# Side-chain swaps in a minibinder for a LuxR family regulator

The target is a LuxR family transcriptional regulator from Bradyrhizobium, possibly a single domain of it.

Target sequence: MRRGYDSVDPVVRWAIRQPKPFRWGLGIEEQNRSASERTLFEEAAQFGIRCGFTFPIHDDRGAIAALSFATDEHRTVFDRSLLEHAHSLRLIEWFFHSHAKRFWTIDRMVGGVVLSPREYECLEWSARGKSAGEIGIILGISERTAGSHLDNARAKLGVSSLRQAIVWLTESKSRK

Starting minibinder: PKKLRIGVLFLPSKSSSISEEQLKEAAELKEDLKEAAKIIADLFGSDEVEASFEPSSSSSDGSNSINIFLTLLPR

Computed backbone of the complex, before any changes:
């Protein structure tokens, strides 16, 4: 069973490749360069997906969020609506951006503080009994770098020991 | 025909799986989007909103993405 925006969807591919909002669908020839892409959009129109607009958001670590609008309305009418209501659409984009940011950061929250990806990874391995040297091997970083991430995690959490930081991590995972 | 579809996609970085807390955030977004969809419907001339949530089935060892979409239909 296929949806209009599964992983092979050209709109999804374009959202992955660049972070700027973009229009798509029938009537935008520069984005529909290949015959297969044109055929796909012609087929999608049969399911009420004639044209659309996508607002992608990229995380520094390669994660993607995208908000899309799709309609069976005529391209010129849809484009005019986008222009006429640009201010309201920007508020909706900010609303979505706030949710996307929460989605990406919620896993790394420990004790009310968001840790960086590396700080969180190092702390997880430390909680499993790995030394900074072992963490370095596992993550492909130096022992000194792994130690720095652990020190930074402790400092961000406001605790004086790695043991205390590990307790906070373990408690945050239990509530999940 | 004034059908408007709203889609939301979350793709985690690399080989990260989607956690239970991220699933909760996606559910909250779905509910908040239903309220925002009334504003969006007004912008595009639709009177009605139907909402559906379809978690992705594209994961090989768990969910690697979350898909939420809403369909705005005239009544």
């Amino acid at each position: 069973m296929r949806r209009g925006y599964d992983s092979v969807d050209p709109v999804v591919r374009w959202a992955i490749r660049q972070p700027k909002p973009f229009r798509w669908g029938l009537g935008i020839e520069e984005q529909n360069r290949s015959a297969s892409e044109r055929t796909l959009f012609e087929e999608a129109a049969q399911f009420g997906i004639r044209c659309g607009f996508t607002f992608p958001i990229h995380d520094d670590r390669g994660a993607i969020a995208a908000l899309s609008f799709a309609t069976d309305e005529h391209r010129t009418v849809f484009d005019r609506s986008l222009l006429e209501h640009a201010h309201s659409l920007r508020l909706i984009e900010w609303f979505f951006h706030s949710h996307a940011k929460r989605f990406w950061t919620i896993d790394r929250m420990v004790g009310g503080v968001v840790l960086s990806p590396r700080e969180y990874e190092c702390l997880e391995w430390s909680a499993r009994g790995k030394s900074a040297g072992e963490i370095g091997i596992i993550l492909g970083i130096s022992e000194r770098t792994a130690g720095s991430h652990l020190d930074n995690a402790r400092a961000k959490l406001g605790v004086s020991s790695l043991r205390q930081a590990i307790v906070w991590l373990t408690e945050s995972k239990s509530r999940k | 025909p004034k059908k408007l579809r709203i889609g939301v996609l979350f793709l985690p970085s690399k080989s990260s799986s989607i956690s239970e807390e991220q699933l909760k955030e996606a559910a909250e977004l779905k509910e908040d989007l239903k309220e925002a969809a009334k504003i969006i419907a007004d912008l595009f001339g639709s009177d009605e909103v139907e909402a559906s949530f379809e978690p992705s089935s594209s994961s090989s060892d768990g969910s690697n993405s979350i898909n939420i979409f809403l369909t705005l239909l005239p009544r």

Every structure and outcome here is a prediction, with no measured affinity behind it.

## Step 1: R5D, F10D, L33D

These swaps are predicted to destabilize the complex severely. In the parent (the best design so far), Arg5 and Phe10 sit on the binder's first strand, which pairs with a target strand. Arg5 lies against the target's Ile49 and Ala70, and Phe10 against its Ala65, Ala100 and Phe103. Leu33, on the binder's first helix, meets target Phe95.

The variant has no reliable placement on the target. Burying aspartates against nonpolar surfaces is probably costly, though no single swap can be blamed.

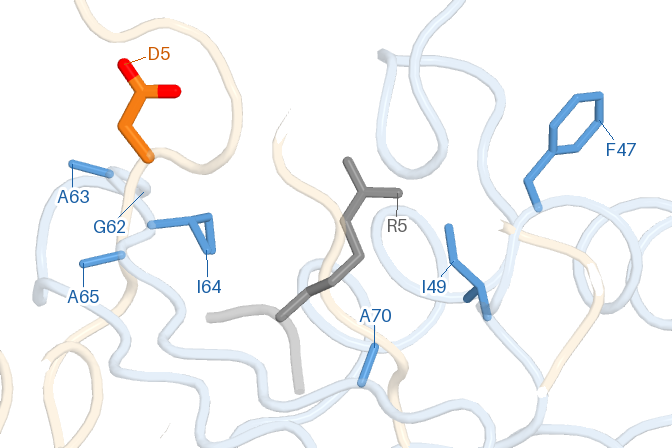
R5D near target Phe47, Ile49 and Ala70, with the variant overlaid on the parent's pose, the old side chain gray, the new one orange and target residues blue. These views use one predicted model apiece and draw its polar contacts as dashes; the discussion ignores those that don't recur across predictions.

## Step 2: F10S, Q22E, L29A

The variant scores far below the parent, and its binding position is again uncertain. Binder Phe10 loses its ring, and helix residue Leu29 loses the bulk that reached the target's Phe95, Phe96 and His99. Binder Gln22 had hydrogen-bonded to the backbone of target Phe103, but glutamate normally cannot donate such a bond. Any of these losses could matter.

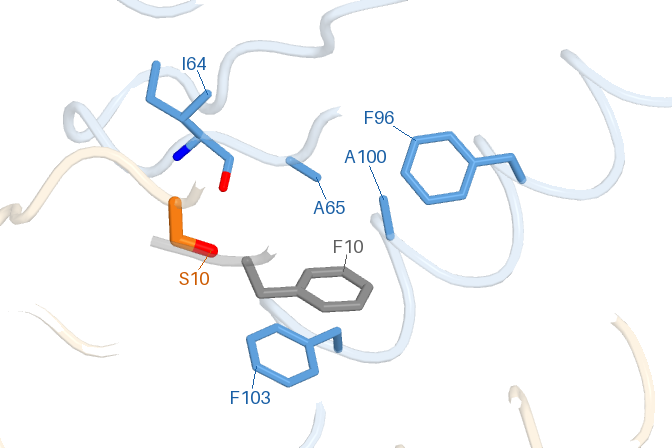
F10S overlaid on the parent's pose, near target Ala65, Phe96, Ala100 and Phe103.

## Step 3: S58D

The predicted effect is neutral. Ser58, in a binder loop, has no lasting contact with the target, while Asp58 forms a salt bridge with target Arg3. A charge pair between loops may gain little over contact with water. The parent stays.

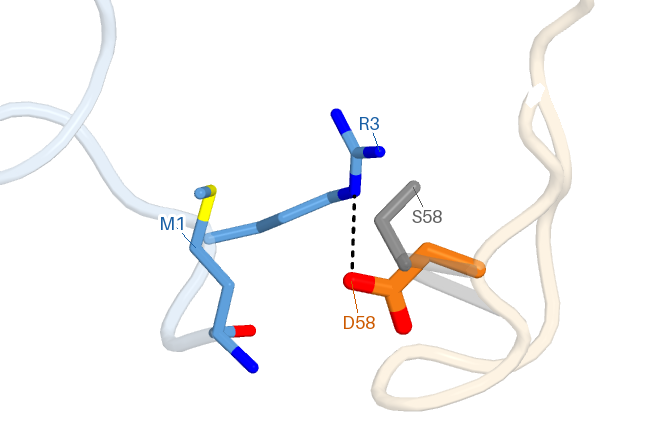
S58D and target Met1 and Arg3, with the parent overlaid on the new pose.

## Step 4: L9F, F10L, S13P

The variant scores level with the parent and is not kept. On the binder's strand, Phe9 retains leucine's contact with target Val12 and adds side-chain contacts with Ala15 and Ala66. Leu10 still reaches the target's Ala100 and Phe103, trading Ala65 for Phe96. In the following loop, Pro13 holds target Ala63 but loses Gly62.

Position 10 apparently need not be aromatic, at least in this combination, since leucine covers much the same nonpolar patch.

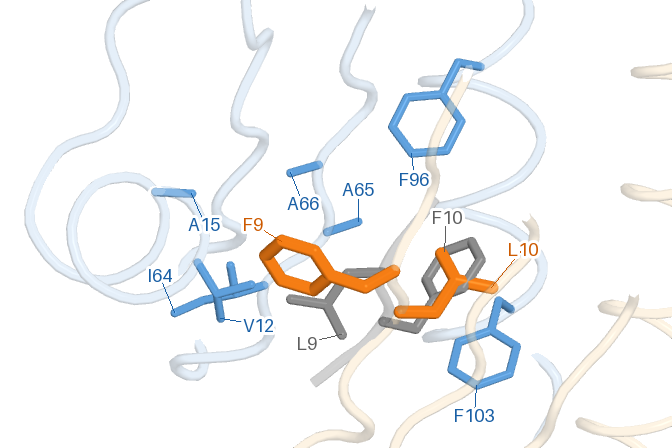
F10L and L9F among target Val12, Ala15, Ala65, Ala66, Phe96 and Phe103.

## Step 5: A36L

This swap is predicted to stabilize the complex. Ala36, on the binder's helix, only grazes target Phe95, whereas the longer leucine rests against the ring. Elsewhere, binder Lys2 gains a salt bridge to target Glu73, and binder Glu28 loses one to target Arg102.

Filling space beside an aromatic ring with a nonpolar side chain is the likely benefit. The variant becomes the parent.

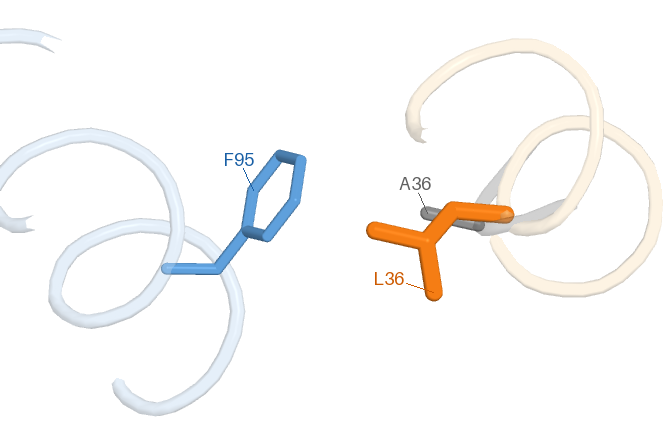
A36L beside target Phe95.

## Step 6: P12L

The modelled interface deteriorates. Pro12, just past the binder's first strand, brushes target Ala63, while Leu12 reaches target Phe103. Farther away, binder Leu43 loses target Ser88, and binder Phe44 loses target Phe69 and Phe78.

Proline restricts the backbone, so removing it may shift the binder's fit enough to outweigh the new contact.

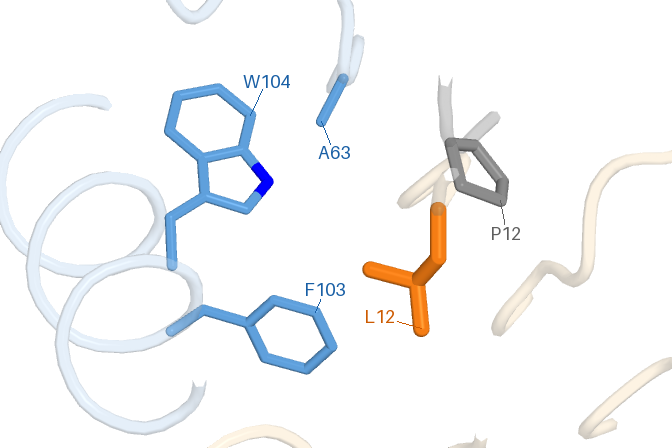
P12L near target Ala63, Phe103 and Trp104.

## Step 7: G7R, E21S, L43K

The modelled interface improves. On the binder's strand, Arg7 keeps glycine's backbone pairing with target Ser68 and adds a salt bridge to target Asp9. On the helix, Ser21 touches target Ile106 as glutamate did. Lys43 stays against target His85 as leucine did, but adds a backbone hydrogen bond with it and a hydrogen bond to target Ser88.

Binder Leu36 now also reaches the target's Leu91 and Ile92, while binder Leu29 loses Phe95 and Phe96. The new polar contacts plausibly help, but the credit cannot be divided. All three swaps pass into the new parent.

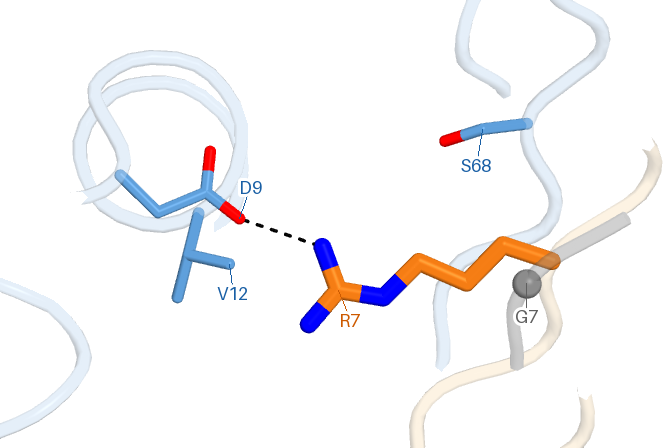
G7R with target Asp9, Val12 and Ser68.

## Step 8: L4D, E28A, K43S

The predicted effect is strongly negative. Leu4, on the binder's strand, lies against target Phe69. Asp4 gives that up and hydrogen-bonds to target Thr71. Ser43 still touches target His85 but lacks the hydrogen bonds seen with lysine. Binder position 28 hardly meets target His99 as either glutamate or alanine.

The new hydrogen bond seems poor compensation for the lost contacts along both strand and helix.

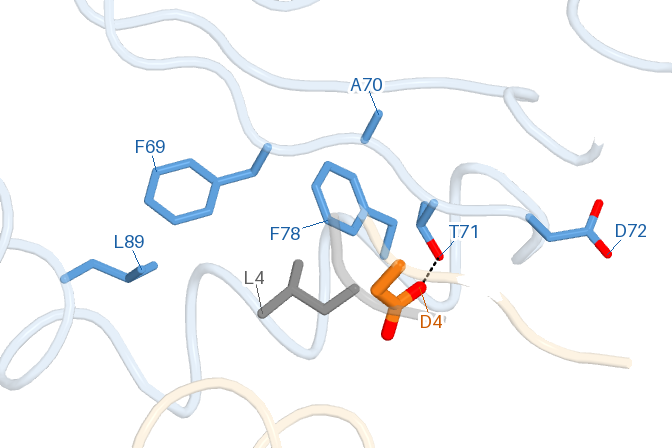
L4D near target Phe69, Thr71, Phe78 and Leu89.

## Step 9: K2G, R7E, K43E

This variant scores below the parent. Binder Gly2 replaces lysine's side-chain contact with target Glu73 by a backbone hydrogen bond. Glu43 still hydrogen-bonds to the target's His85 and Ser88. Glu7 keeps the strand pairing but loses the salt bridge to target Asp9.

Putting a negative charge near that aspartate is a plausible cause, although the swap is not tested alone.

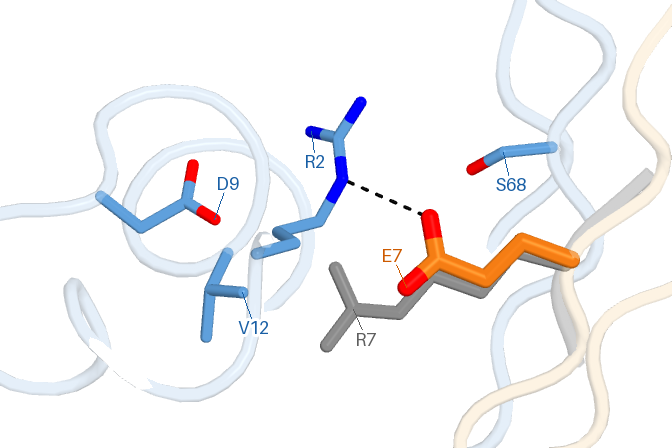
R7E with target Arg2, Asp9, Val12 and Ser68.

## Step 10: S60E

The modelled interface is essentially unchanged in quality. Binder Ser60 makes no consistent target contact, and Glu60 leans against target Arg2. As with S58D, reaching from this loop to the target's N-terminus brings no clear predicted gain, so the parent stays.

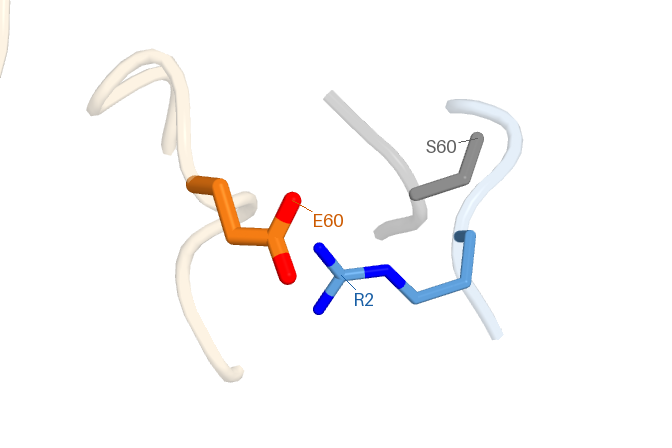
S60E and target Arg2, with the parent overlaid on the new pose.

## Step 11: L9N, S21G, E25Y

These swaps are predicted to destabilize the complex. Binder Asn9 keeps the backbone pairing with target Ala66 but loses leucine's contact with Val12. Gly21 only skims target Ile106. On the same helix, Tyr25 preserves a hydrogen bond to target His99 and touches more residues than glutamate did, but cannot form the salt bridge to target Arg102.

Lost nonpolar contact, the missing charge pair and glycine's tendency to loosen helices could each contribute.

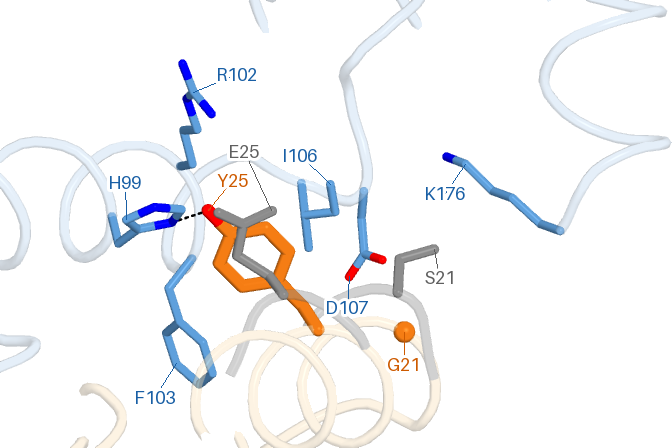
E25Y and S21G beside target His99, Arg102, Phe103, Ile106 and Asp107.

## Step 12: I40L

The predicted effect is negative. Ile40, on the binder's helix, sits against target Ser88. Leu40 keeps that contact and adds target Ile92, so the contacts do not explain the decline. The two side chains are the same size but branch differently, which suggests that shape matters here.

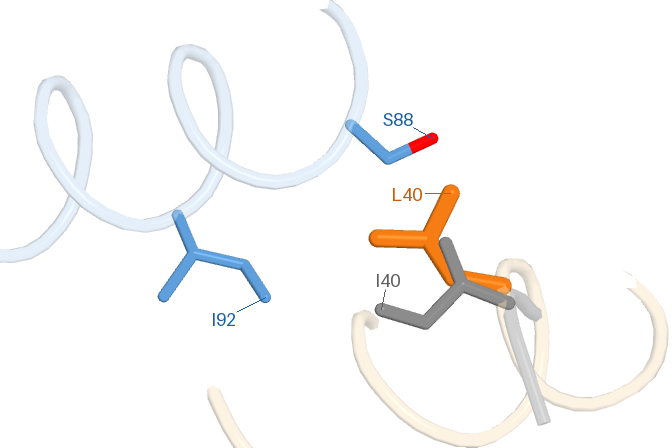
I40L beside target Ser88 and Ile92.

## Step 13: R5W, I40T, K43Q

The modelled interface deteriorates. Binder Trp5 lies against the target's Ile49 and Ala70 as arginine did, but loses the hydrogen bond to the backbone of target Phe47. Thr40 still meets target Ser88, and Gln43 reproduces lysine's contacts with His85 and Ser88.

The missing hydrogen bond is the visible difference, but a smaller, more polar residue at 40 or the loss of positive charge may also count.

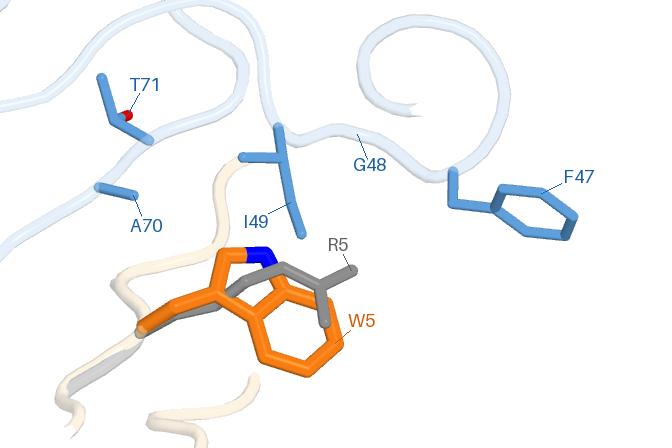
R5W near target Phe47, Gly48, Ile49 and Ala70.

## Step 14: L9K, K14Q, Q22K

The variant scores far below the parent. Binder Lys9 stays against target Val12 and gains a salt bridge to Asp6. Binder Lys22 gains one to target Asp107 but loses glutamine's hydrogen bond to the Phe103 backbone. Loop position 14 stays clear of the target throughout.

Along the helix, binder Glu25 loses its hydrogen bond to target His99, and binder Leu36 and Ile40 lose target Leu91 and Ser88, respectively. The added charge pairs apparently cannot offset these losses.

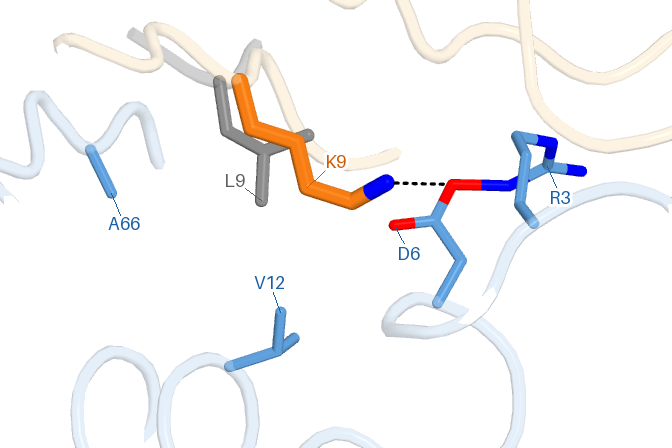
L9K with target Arg3, Asp6, Val12 and Ala66.

## Step 15: L29F

The predicted effect is negligible. Binder Leu29 touches target His99, and Phe29 extends to the target's Phe95 and Phe96 as well. Meanwhile, binder Asp32 loses its hydrogen bond to His99. The gain and loss may cancel, and leucine is retained.

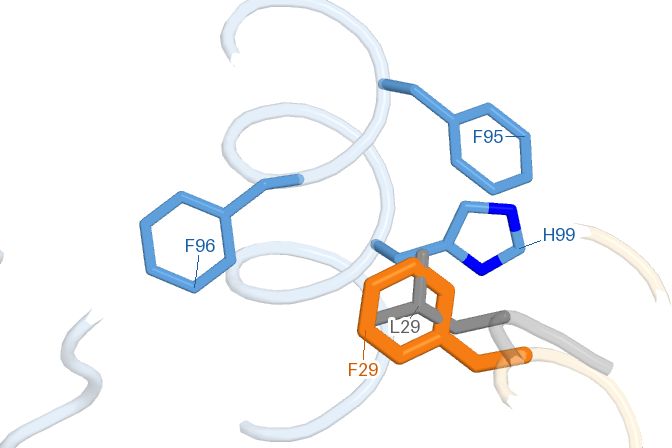
L29F among target Phe95, Phe96 and His99.

## Step 16: E25I, L29V, D61M

This set is predicted to destabilize the complex sharply. Binder Ile25 contacts the target's Arg102, Phe103 and Ile106 but gives up both the Arg102 salt bridge and the His99 hydrogen bond. Val29 still touches target His99, and loop residue Met61 comes just within reach of target Asp6. Binder Leu36, Ile40 and Lys43 all lose contacts farther along.

Besides removing glutamate's polar interactions, the swaps introduce beta-branched residues, which suit helices poorly and may disturb this one.

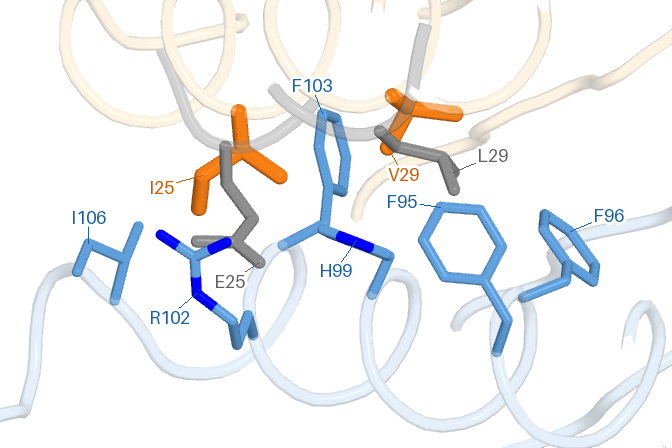
E25I and L29V near target Phe95, Phe96, His99, Arg102, Phe103 and Ile106.

## Step 17: P1M

The variant scores about the same as the parent. Pro1, at the binder's N-terminus, scarcely reaches target Asp72, while Met1 rests against target Ser81. A contact at a chain end may be too mobile to matter, and the swap is not kept.

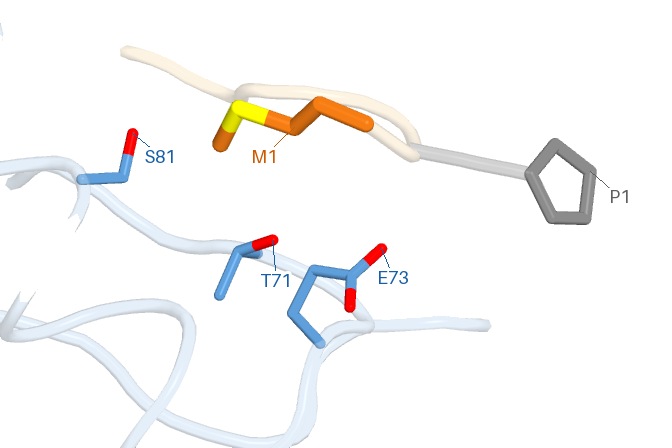
P1M near target Thr71, Glu73 and Ser81, with the parent overlaid on the new pose.

## The best design

The design from step 7 is the best overall, carrying G7R, E21S, A36L and L43K. It scores far above the starting binder, and its interface is predicted with confidence.

Final sequence: PKKLRIRVLFLPSKSSSISESQLKEAAELKEDLKELAKIIADKFGSDEVEASFEPSSSSSDGSNSINIFLTLLPR

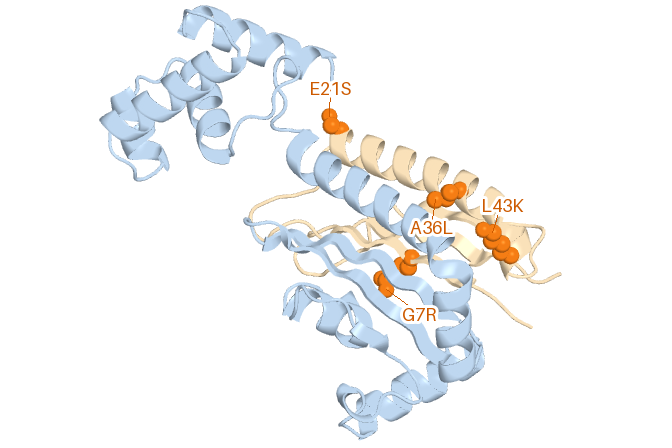
The final complex, with the target pale blue, the binder pale orange and the side chains that differ from the start as orange spheres.

## What this target wants

The predictions favor a binder strand that pairs with the target backbone at Ile64, Ala66, Ser68 and Ala70. Its positions 4, 6 and 8 to 11 present nonpolar side chains, with Phe10 facing the target's Ala100 and Phe103. Arginines appear to suit position 5, by the target's Phe47 backbone, and position 7, by its Asp9.

On the binder's helix, the clearest predicted gain from a single swap is leucine at 36, against target Phe95. Position 29 accepts leucine or phenylalanine, while 40 prefers isoleucine to leucine. The favored polar residues are Gln22 for the target's Phe103 backbone, Glu25 for its His99 and Arg102, and Lys43 for its His85 and Ser88. Evidence for these, and for the strand, comes from combined swaps, so individual contributions remain uncertain.

The predictions argue against replacing buried nonpolar residues with small polar or acidic ones, placing an acid near target Asp9, and exchanging Pro12 for leucine. Extra contacts from the binder's N-terminus or its loop around positions 58 to 60 bring no clear predicted benefit.